# Redesigning a minibinder against a rhodanese-like protein

The target, a rhodanese-like domain-containing protein from Hymenobacter: MKNYALLLLAGLATACNQSAPQTPAAVSSAPAATADTPAATADAPAQTAAPATIDVAKAKELLKQPGTQVLDVRTSPEYMLGHLPQAKNLNVNSDDFAQQVAQLDTSKTYVVYCGSGVRSAKAAEQMAQKGFHHVVNGGGYGDLK

The starting design, an 87-residue minibinder: SRRERRLRELRREIQELIEEILRYAEENGMSEKERRKERRLMEDMERLELPPGASEERLEEALLVLVVWYAMVKEKVRRMKRRRRNQ

Structure prediction before any mutation:
Amino acid sequence: MKNYALLLLAGLATACNQSAPQTPAAVSSAPAATADTPAATADAPAQTAAPATIDVAKAKELLKQPGTQVLDVRTSPEYMLGHLPQAKNLNVNSDDFAQQVAQLDTSKTYVVYCGSGVRSAKAAEQMAQKGFHHVVNGGGYGDLK
Amino acid sequence: SRRERRLRELRREIQELIEEILRYAEENGMSEKERRKERRLMEDMERLELPPGASEERLEEALLVLVVWYAMVKEKVRRMKRRRRNQ
Repeated sequence: MKNYALLLLAGLATACNQSAPQTPAAVSSAPAATADTPAATADAPAQTAAPATIDVAKAKELLKQPGTQVLDVRTSPEYMLGHLPQAKNLNVNSDDFAQQVAQLDTSKTYVVYCGSGVRSAKAAEQMAQKGFHHVVNGGGYGDLK
Repeated sequence: SRRERRLRELRREIQELIEEILRYAEENGMSEKERRKERRLMEDMERLELPPGASEERLEEALLVLVVWYAMVKEKVRRMKRRRRNQ
């Protein structure tokens, strides 16, 4: 059995100064524009299936504004290893996510992020379906920190 | 190749650590319902962040995440045992 406690101590010493998720995820998520094709027959916002497109530049701009809410939709262990300073952790894959979102103020602006942008797209879609109109998919933690 | 062997080794280590966390939880009295929840969340993170082709750095990060996960499960177990003693 490997001593994983020793690995944790070594990782903590370097985790404060390192960006663990690297550039490959950002490259693969940039060309999602085809999901935004408007159909002439598209109806009410509740029927849209378009996922929130990753917009790192917009997310970074909103992070400078003090009223912006920041959601880290990763797992709790990922959040504990490093997260944006204002971020609250709401794991999109937890059974509690829908209940936690229901407690949020729909009038505010949200930046949601995860590891690679996949989980944050899921979170943004679910929030949009619940009447949140100001949600930006910031992609991955490594791109925003 | 050596890189492919290294990646397979890292994925094996990730699976072994997931099972070790769950074995620890079982041996220390975490309910089957709670263990299924932990397993699902670990497997969801693995599936979404470690697709085929994930880099070596991504796999190594996942091991660090799982080390933290283990510590959190140990703390949950400690709280459960403290609550049982106070009953």

The site combined several parts of the target. A helix near the N-terminus offered the greasy side chains of Y4 and L8, and another presented S76, P77, E78, M80 and L81, just after T75. Polar loops supplied N93, D95, G115 and S116, with R119 on a nearby helix. The binder's second helix faced mainly the loops and R119, while its third lay across the more hydrophobic surface.

Every structure and binding outcome described here was computed, and none was measured. Each variant was compared with the reference, meaning the best design up to that point, and all changes were made in the binder.

## E49K/V68L

In the binder's second helix, E49 formed a salt bridge with target R119, hydrogen-bonded to S116 and lay against G115. In the third, V68 rested on target P77 and L81. Against the reference, E49K/V68L likely lost on binding, and by a wide margin.

The variant could not be placed reliably on the target. Lysine would bring a positive charge up to R119, and leucine might crowd a space that suited valine. Either could account for the loss.

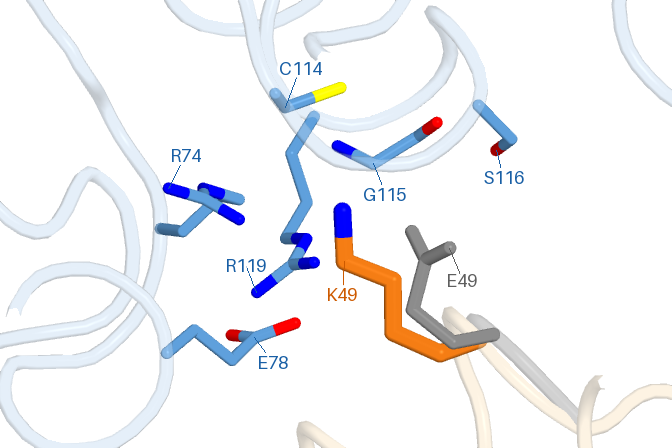
E49K laid onto the earlier pose near target G115, S116 and R119, with the old side chain gray, the new one orange and target residues blue. Dashes in these pictures mark polar contacts in a single prediction; the text counts only contacts that most of the models share.

## E61L/V65R

Both positions lay in the third helix. E61 had no lasting contact with the target, whereas V65 sat against target P77, E78 and L81. According to the structural model, E61L/V65R decreased binding.

No dependable arrangement of the complex emerged. Arginine might in principle pair with target E78, but a long, charged side chain may have fitted poorly beside proline and leucine. A contribution from E61L could not be excluded.

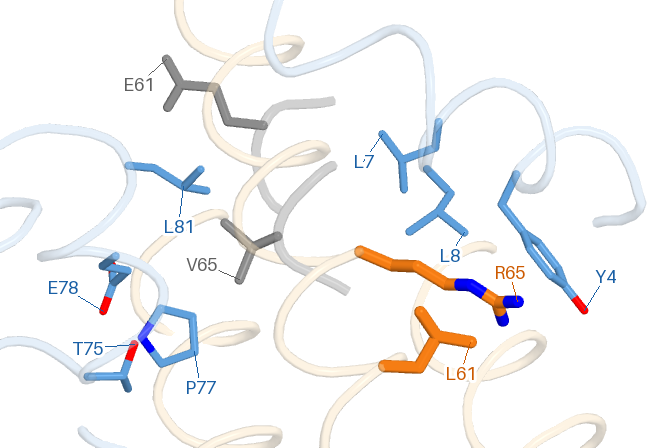
E61L/V65R, with target residues including P77, E78 and L81.

## E20K/W69A

E20, in the first helix, only grazed target Y4. W69, in the third, covered target T75 and P77. One would expect E20K/W69A to bind much more weakly than the reference.

The model gave no trustworthy binding position. Aromatic rings stack well against proline, and alanine leaves almost none of that surface. Removal of the tryptophan was therefore the likelier cause, although it was not tested alone.

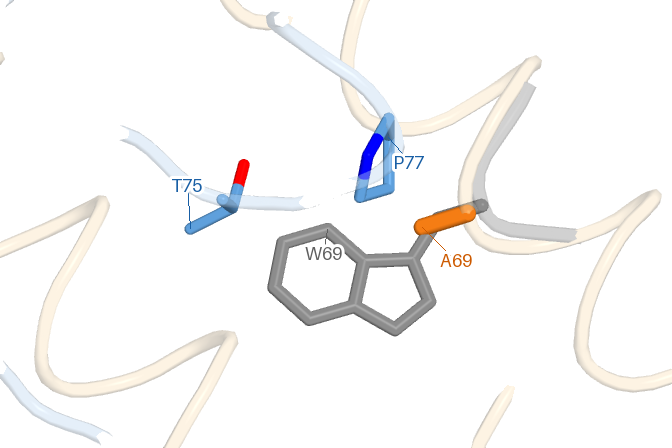
W69A laid onto the earlier pose, with target T75 and P77.

## E20R

Consider E20R, a charge reversal at the position that brushed target Y4. Relative to the reference, the predicted affinity was neither appreciably raised nor lowered.

R20 found no consistent partner, while the binder shifted and its L63 met target Y4. Charge at this peripheral position apparently mattered little. The starting design remained the reference.

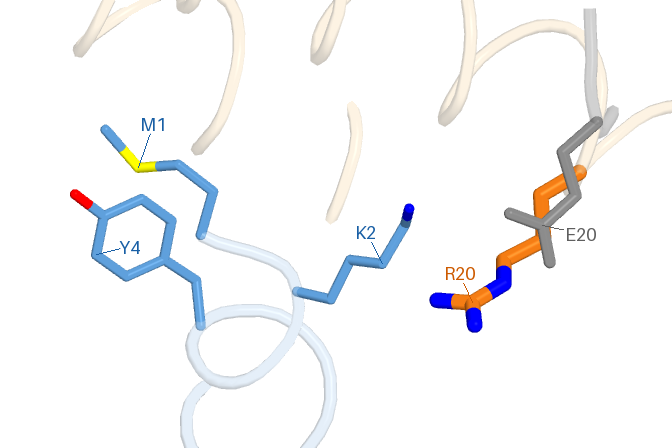
E20R, with target M1, K2 and Y4.

## E20R/E49K

This variant combined the same change near target Y4 with replacement of E49, the partner of target S116 and R119. In the predictions, E20R/E49K tended to worsen binding.

The binder's placement was again uncertain. Because E20R alone had been roughly neutral, the comparison pointed to E49K. The likely explanation was that lysine replaced an attraction to R119 with a repulsion and could not accept a hydrogen bond from S116.

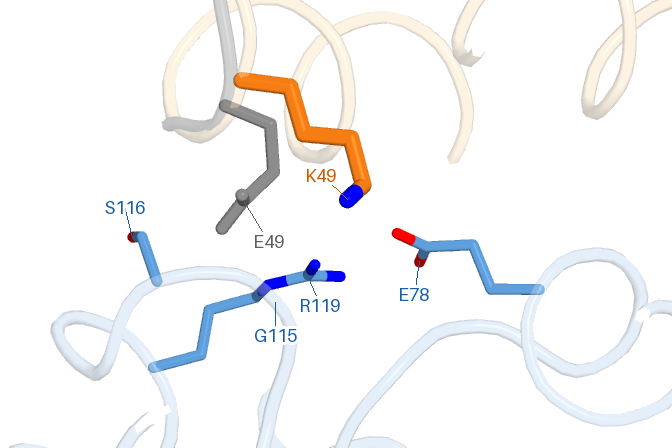
E49K laid onto the earlier pose, with target E78, G115, S116 and R119.

## L41Q/L48Y

These leucines of the second helix both faced polar target residues, L41 touching N93 and L48 touching R119. Following L41Q/L48Y, predicted binding was greatly enhanced, and this variant became the reference.

Y48 lay against target V118 and R119, and its backbone hydrogen-bonded to S116. Q41 made only glancing contact with target T75 and N91. The binder also settled differently: M45 reached target E78 and L64 reached target L81, while R40 lost its bonds to target N93 and D95. Side chains with polar ends may have suited this surface better than leucine, but the effects of the two changes and the movement could not be separated.

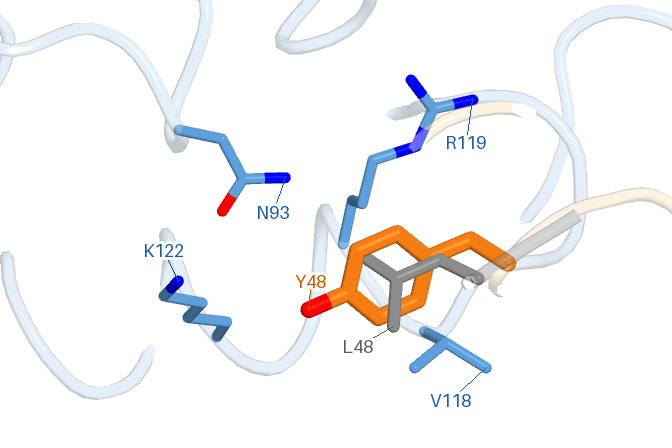
L48Y, with target N93, V118, R119 and K122.

## D44T/V68Y

D44, in the second helix, lightly touched target N93, and V68 still sat on target P77 and L81. Against the new reference, D44T/V68Y likely lost heavily on binding.

The complex could not be modelled with confidence. Tyrosine is much larger than valine and may have prevented the third helix from seating. Threonine, which removed a charge and is a relatively poor helix former, could also have contributed.

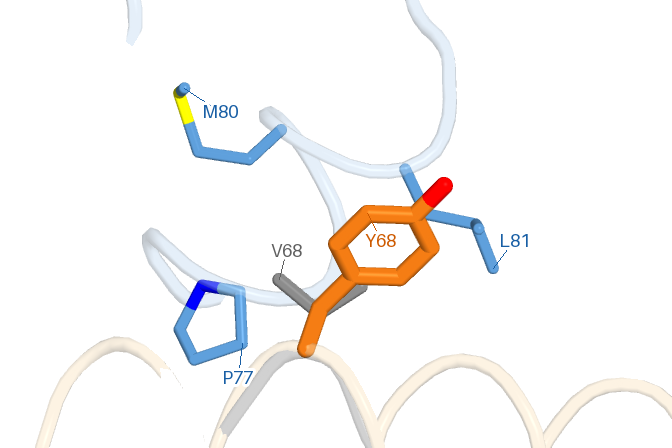
V68Y laid onto the earlier pose, with target P77, M80 and L81.

## R58F

In the reference, R58 of the third helix hydrogen-bonded to the backbone of target G115. According to the structural model, R58F sharply decreased binding.

No reliable docking position was found. Arginine can donate hydrogen bonds to an exposed backbone carbonyl, whereas phenylalanine cannot. That loss, or an awkward fit of the rigid ring, probably explained the cost of this single change.

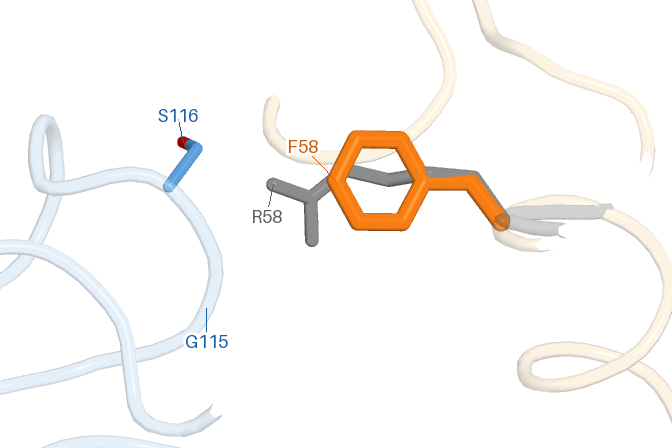
R58F laid onto the earlier pose, with target G115 and S116.

## E49F

E49 now hydrogen-bonded to the backbone of target G115 and S116 and kept its salt bridge with R119, although it also lay near the negative charge of target E78. One would expect E49F to bind far more weakly than the reference.

The variant had no well-defined position on the target. Both lysine and phenylalanine had now fared poorly here, suggesting that the carboxylate's polar bonds were worth more than any relief from repulsion by E78.

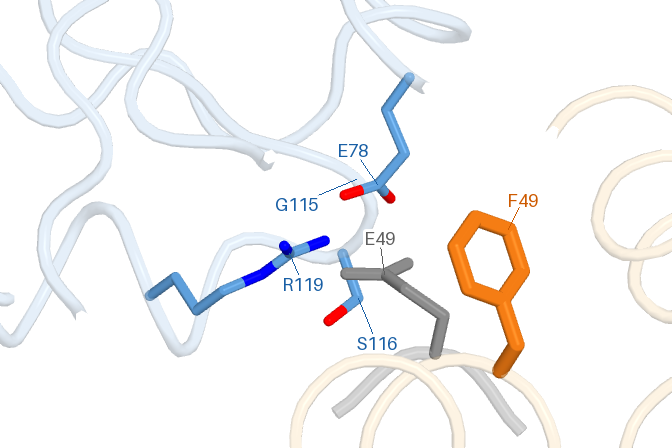
E49F laid onto the earlier pose, with target E78, G115, S116 and R119.

## M45F

Consider M45F, which replaced a flexible methionine in the second helix that rested against target E78. Relative to the reference, the predicted affinity was raised, and the change was carried forward.

F45 touched the same target residue, with some repositioning of the binder. A broad, rigid ring may have covered the hydrocarbon portion of E78 more effectively, but the contacts alone did not explain the gain.

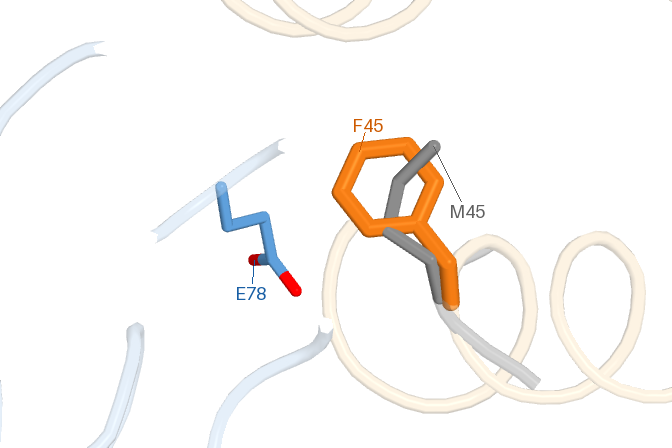
M45F beside target E78, with the old binder laid onto the new pose.

## E20D/Y48E

E20 had no persistent target contact at this stage, while Y48 leaned on target V118 and R119. In the predictions, E20D/Y48E tended to improve binding, and it became the reference.

E48 kept those contacts and added a salt bridge with target K122 and a hydrogen bond to target N93. E49 gained a hydrogen bond to target S116, although L64 lost touch with target L81 and V65 with target P77. Glutamate plausibly suited position 48 because its stem could lie against V118 while its tip reached polar partners. D20 stayed clear of the target, making Y48E the likelier source of the gain, though neither change was tested separately.

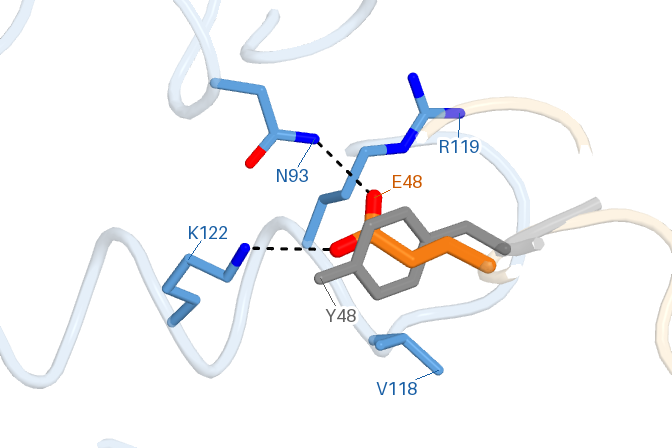
Y48E, with target N93, V118, R119 and K122.

## Q41Y/F45R

Q41 by now hydrogen-bonded to target N91 and the backbone of N93, and F45 lay against target E78. Following Q41Y/F45R, predicted binding was reduced.

Y41 instead touched target S94 and bonded to the backbone of D95. R45 formed a salt bridge with target E78 but approached the positive charge of R119. E48 exchanged its bridge to target K122 for one to R119, and D44 lost contact with target N93. The new bonds apparently did not repay the disturbance to the existing network.

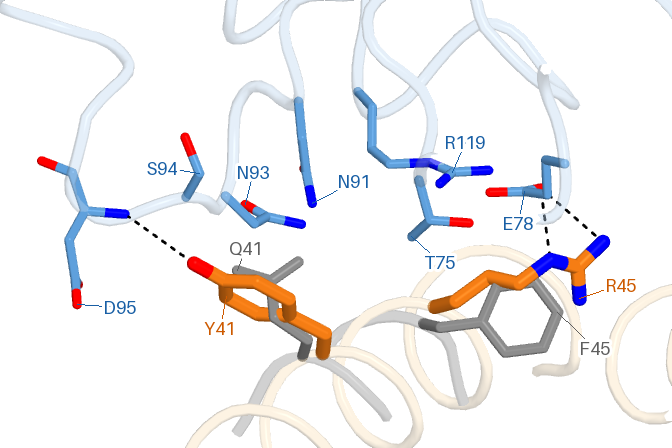
Q41Y/F45R, with target residues including E78, N91, N93, S94, D95 and R119.

## L64Y/V68E

In the third helix, L64 touched target L7, and V68 touched target P77 and L81. Against the reference, L64Y/V68E likely lost on binding.

Y64 spread across target L7, L8 and A10 and hydrogen-bonded to the L7 backbone. E68 added target M80 to the valine's contacts, and binder E16 paired with target K2. These additions did not yield a better design, perhaps because a carboxylate is costly to bury among nonpolar side chains.

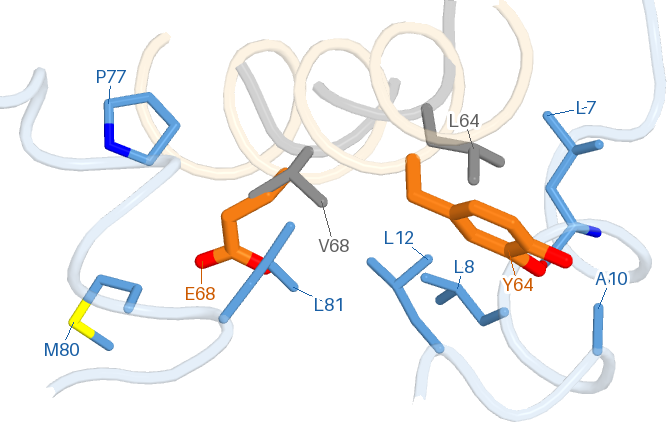
L64Y/V68E, with target residues including L7, L8, A10, P77, M80 and L81.

## V67W/V68F

Of these adjacent valines, V67 met target L8, and V68 met target P77 and L81. According to the structural model, V67W/V68F decreased binding.

W67 contacted target Y4 in place of L8, while F68 kept L81 but traded P77 for M80. Both replacements were hydrophobic, so size and shape were the more probable difficulty.

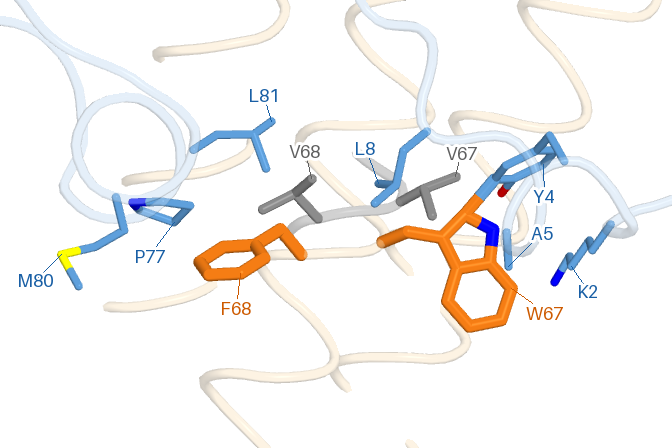
V67W/V68F, with target residues including Y4, L8, P77, M80 and L81.

## V68Y/E75Y

This variant again replaced the valine on target P77 and L81, along with E75, a third-helix residue without a regular target partner. One would expect V68Y/E75Y to bind more weakly than the reference.

Y75 reached target N17, and Y68, like F68, touched target M80 and L81 but left P77. Leucine, glutamate, phenylalanine and tyrosine at position 68 had all appeared in variants predicted to be weaker. This suggested a preference for a compact side chain, although each had been accompanied by another change.

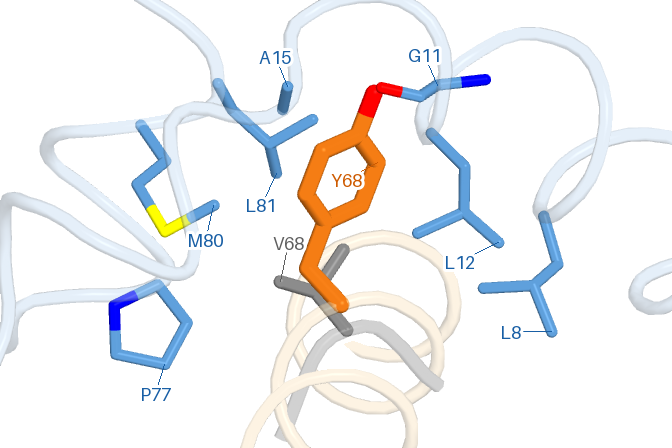
V68Y, with target residues including P77, M80 and L81.

## E75D

Consider E75D, which shortened that unengaged glutamate while preserving its charge. Relative to the reference, the predicted affinity was essentially unchanged.

D75 likewise formed no stable contact, consistent with a position at the margin of the site. The change was not retained.

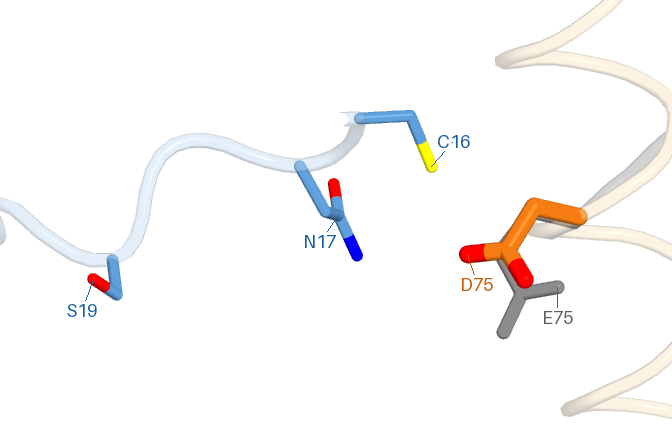
E75D, with target C16, N17 and S19.

## What the target wants from a binder

The best design was E20D/L41Q/M45F/L48E, with position 48 having passed through tyrosine. It had a confidently modelled interface and was predicted to bind far better than the start.

Its sequence: SRRERRLRELRREIQELIEDILRYAEENGMSEKERRKERRQMEDFEREELPPGASEERLEEALLVLVVWYAMVKEKVRRMKRRRRNQ

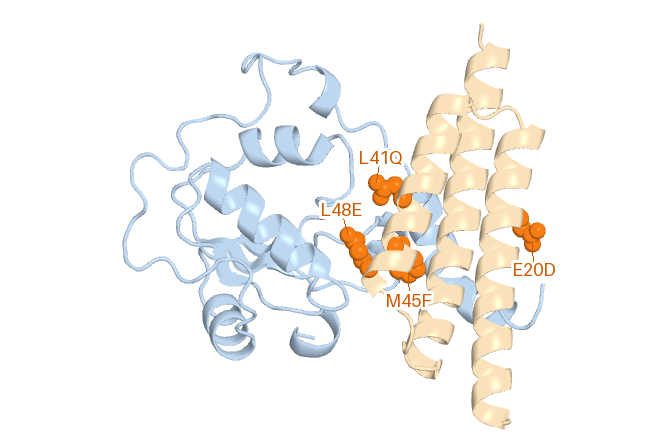
The final complex, with the target pale blue, the binder pale orange and side chains that differ from the start as orange spheres.

Along the binder's second helix, the predictions favored polar side chains matched to specific partners. E49 had the strongest support, pairing with target S116 and R119. E48 bridged to target K122 and bonded to N93, Q41 bonded to target N91 and N93, and R40 ended up paired with target D95 once more. Phenylalanine was preferred to methionine at position 45, against target E78.

Along the third helix, they favored keeping the existing hydrophobic surface: L64 and V67 on target L7 and L8, compact V65 and V68 around target P77, E78 and L81, and the larger W69 and M72 over target T75 to P77. They also favored keeping R58, although its bond to target G115 was not evident in the final model.

The changes to avoid, on the same computed evidence, were lysine or phenylalanine at position 49 and phenylalanine at 58. Paired changes also cautioned against bulk or charge at 65 and 68, and against shrinking W69. Positions 20 and 75 appeared to offer little, and new contacts did not reliably help when they displaced well-matched ones.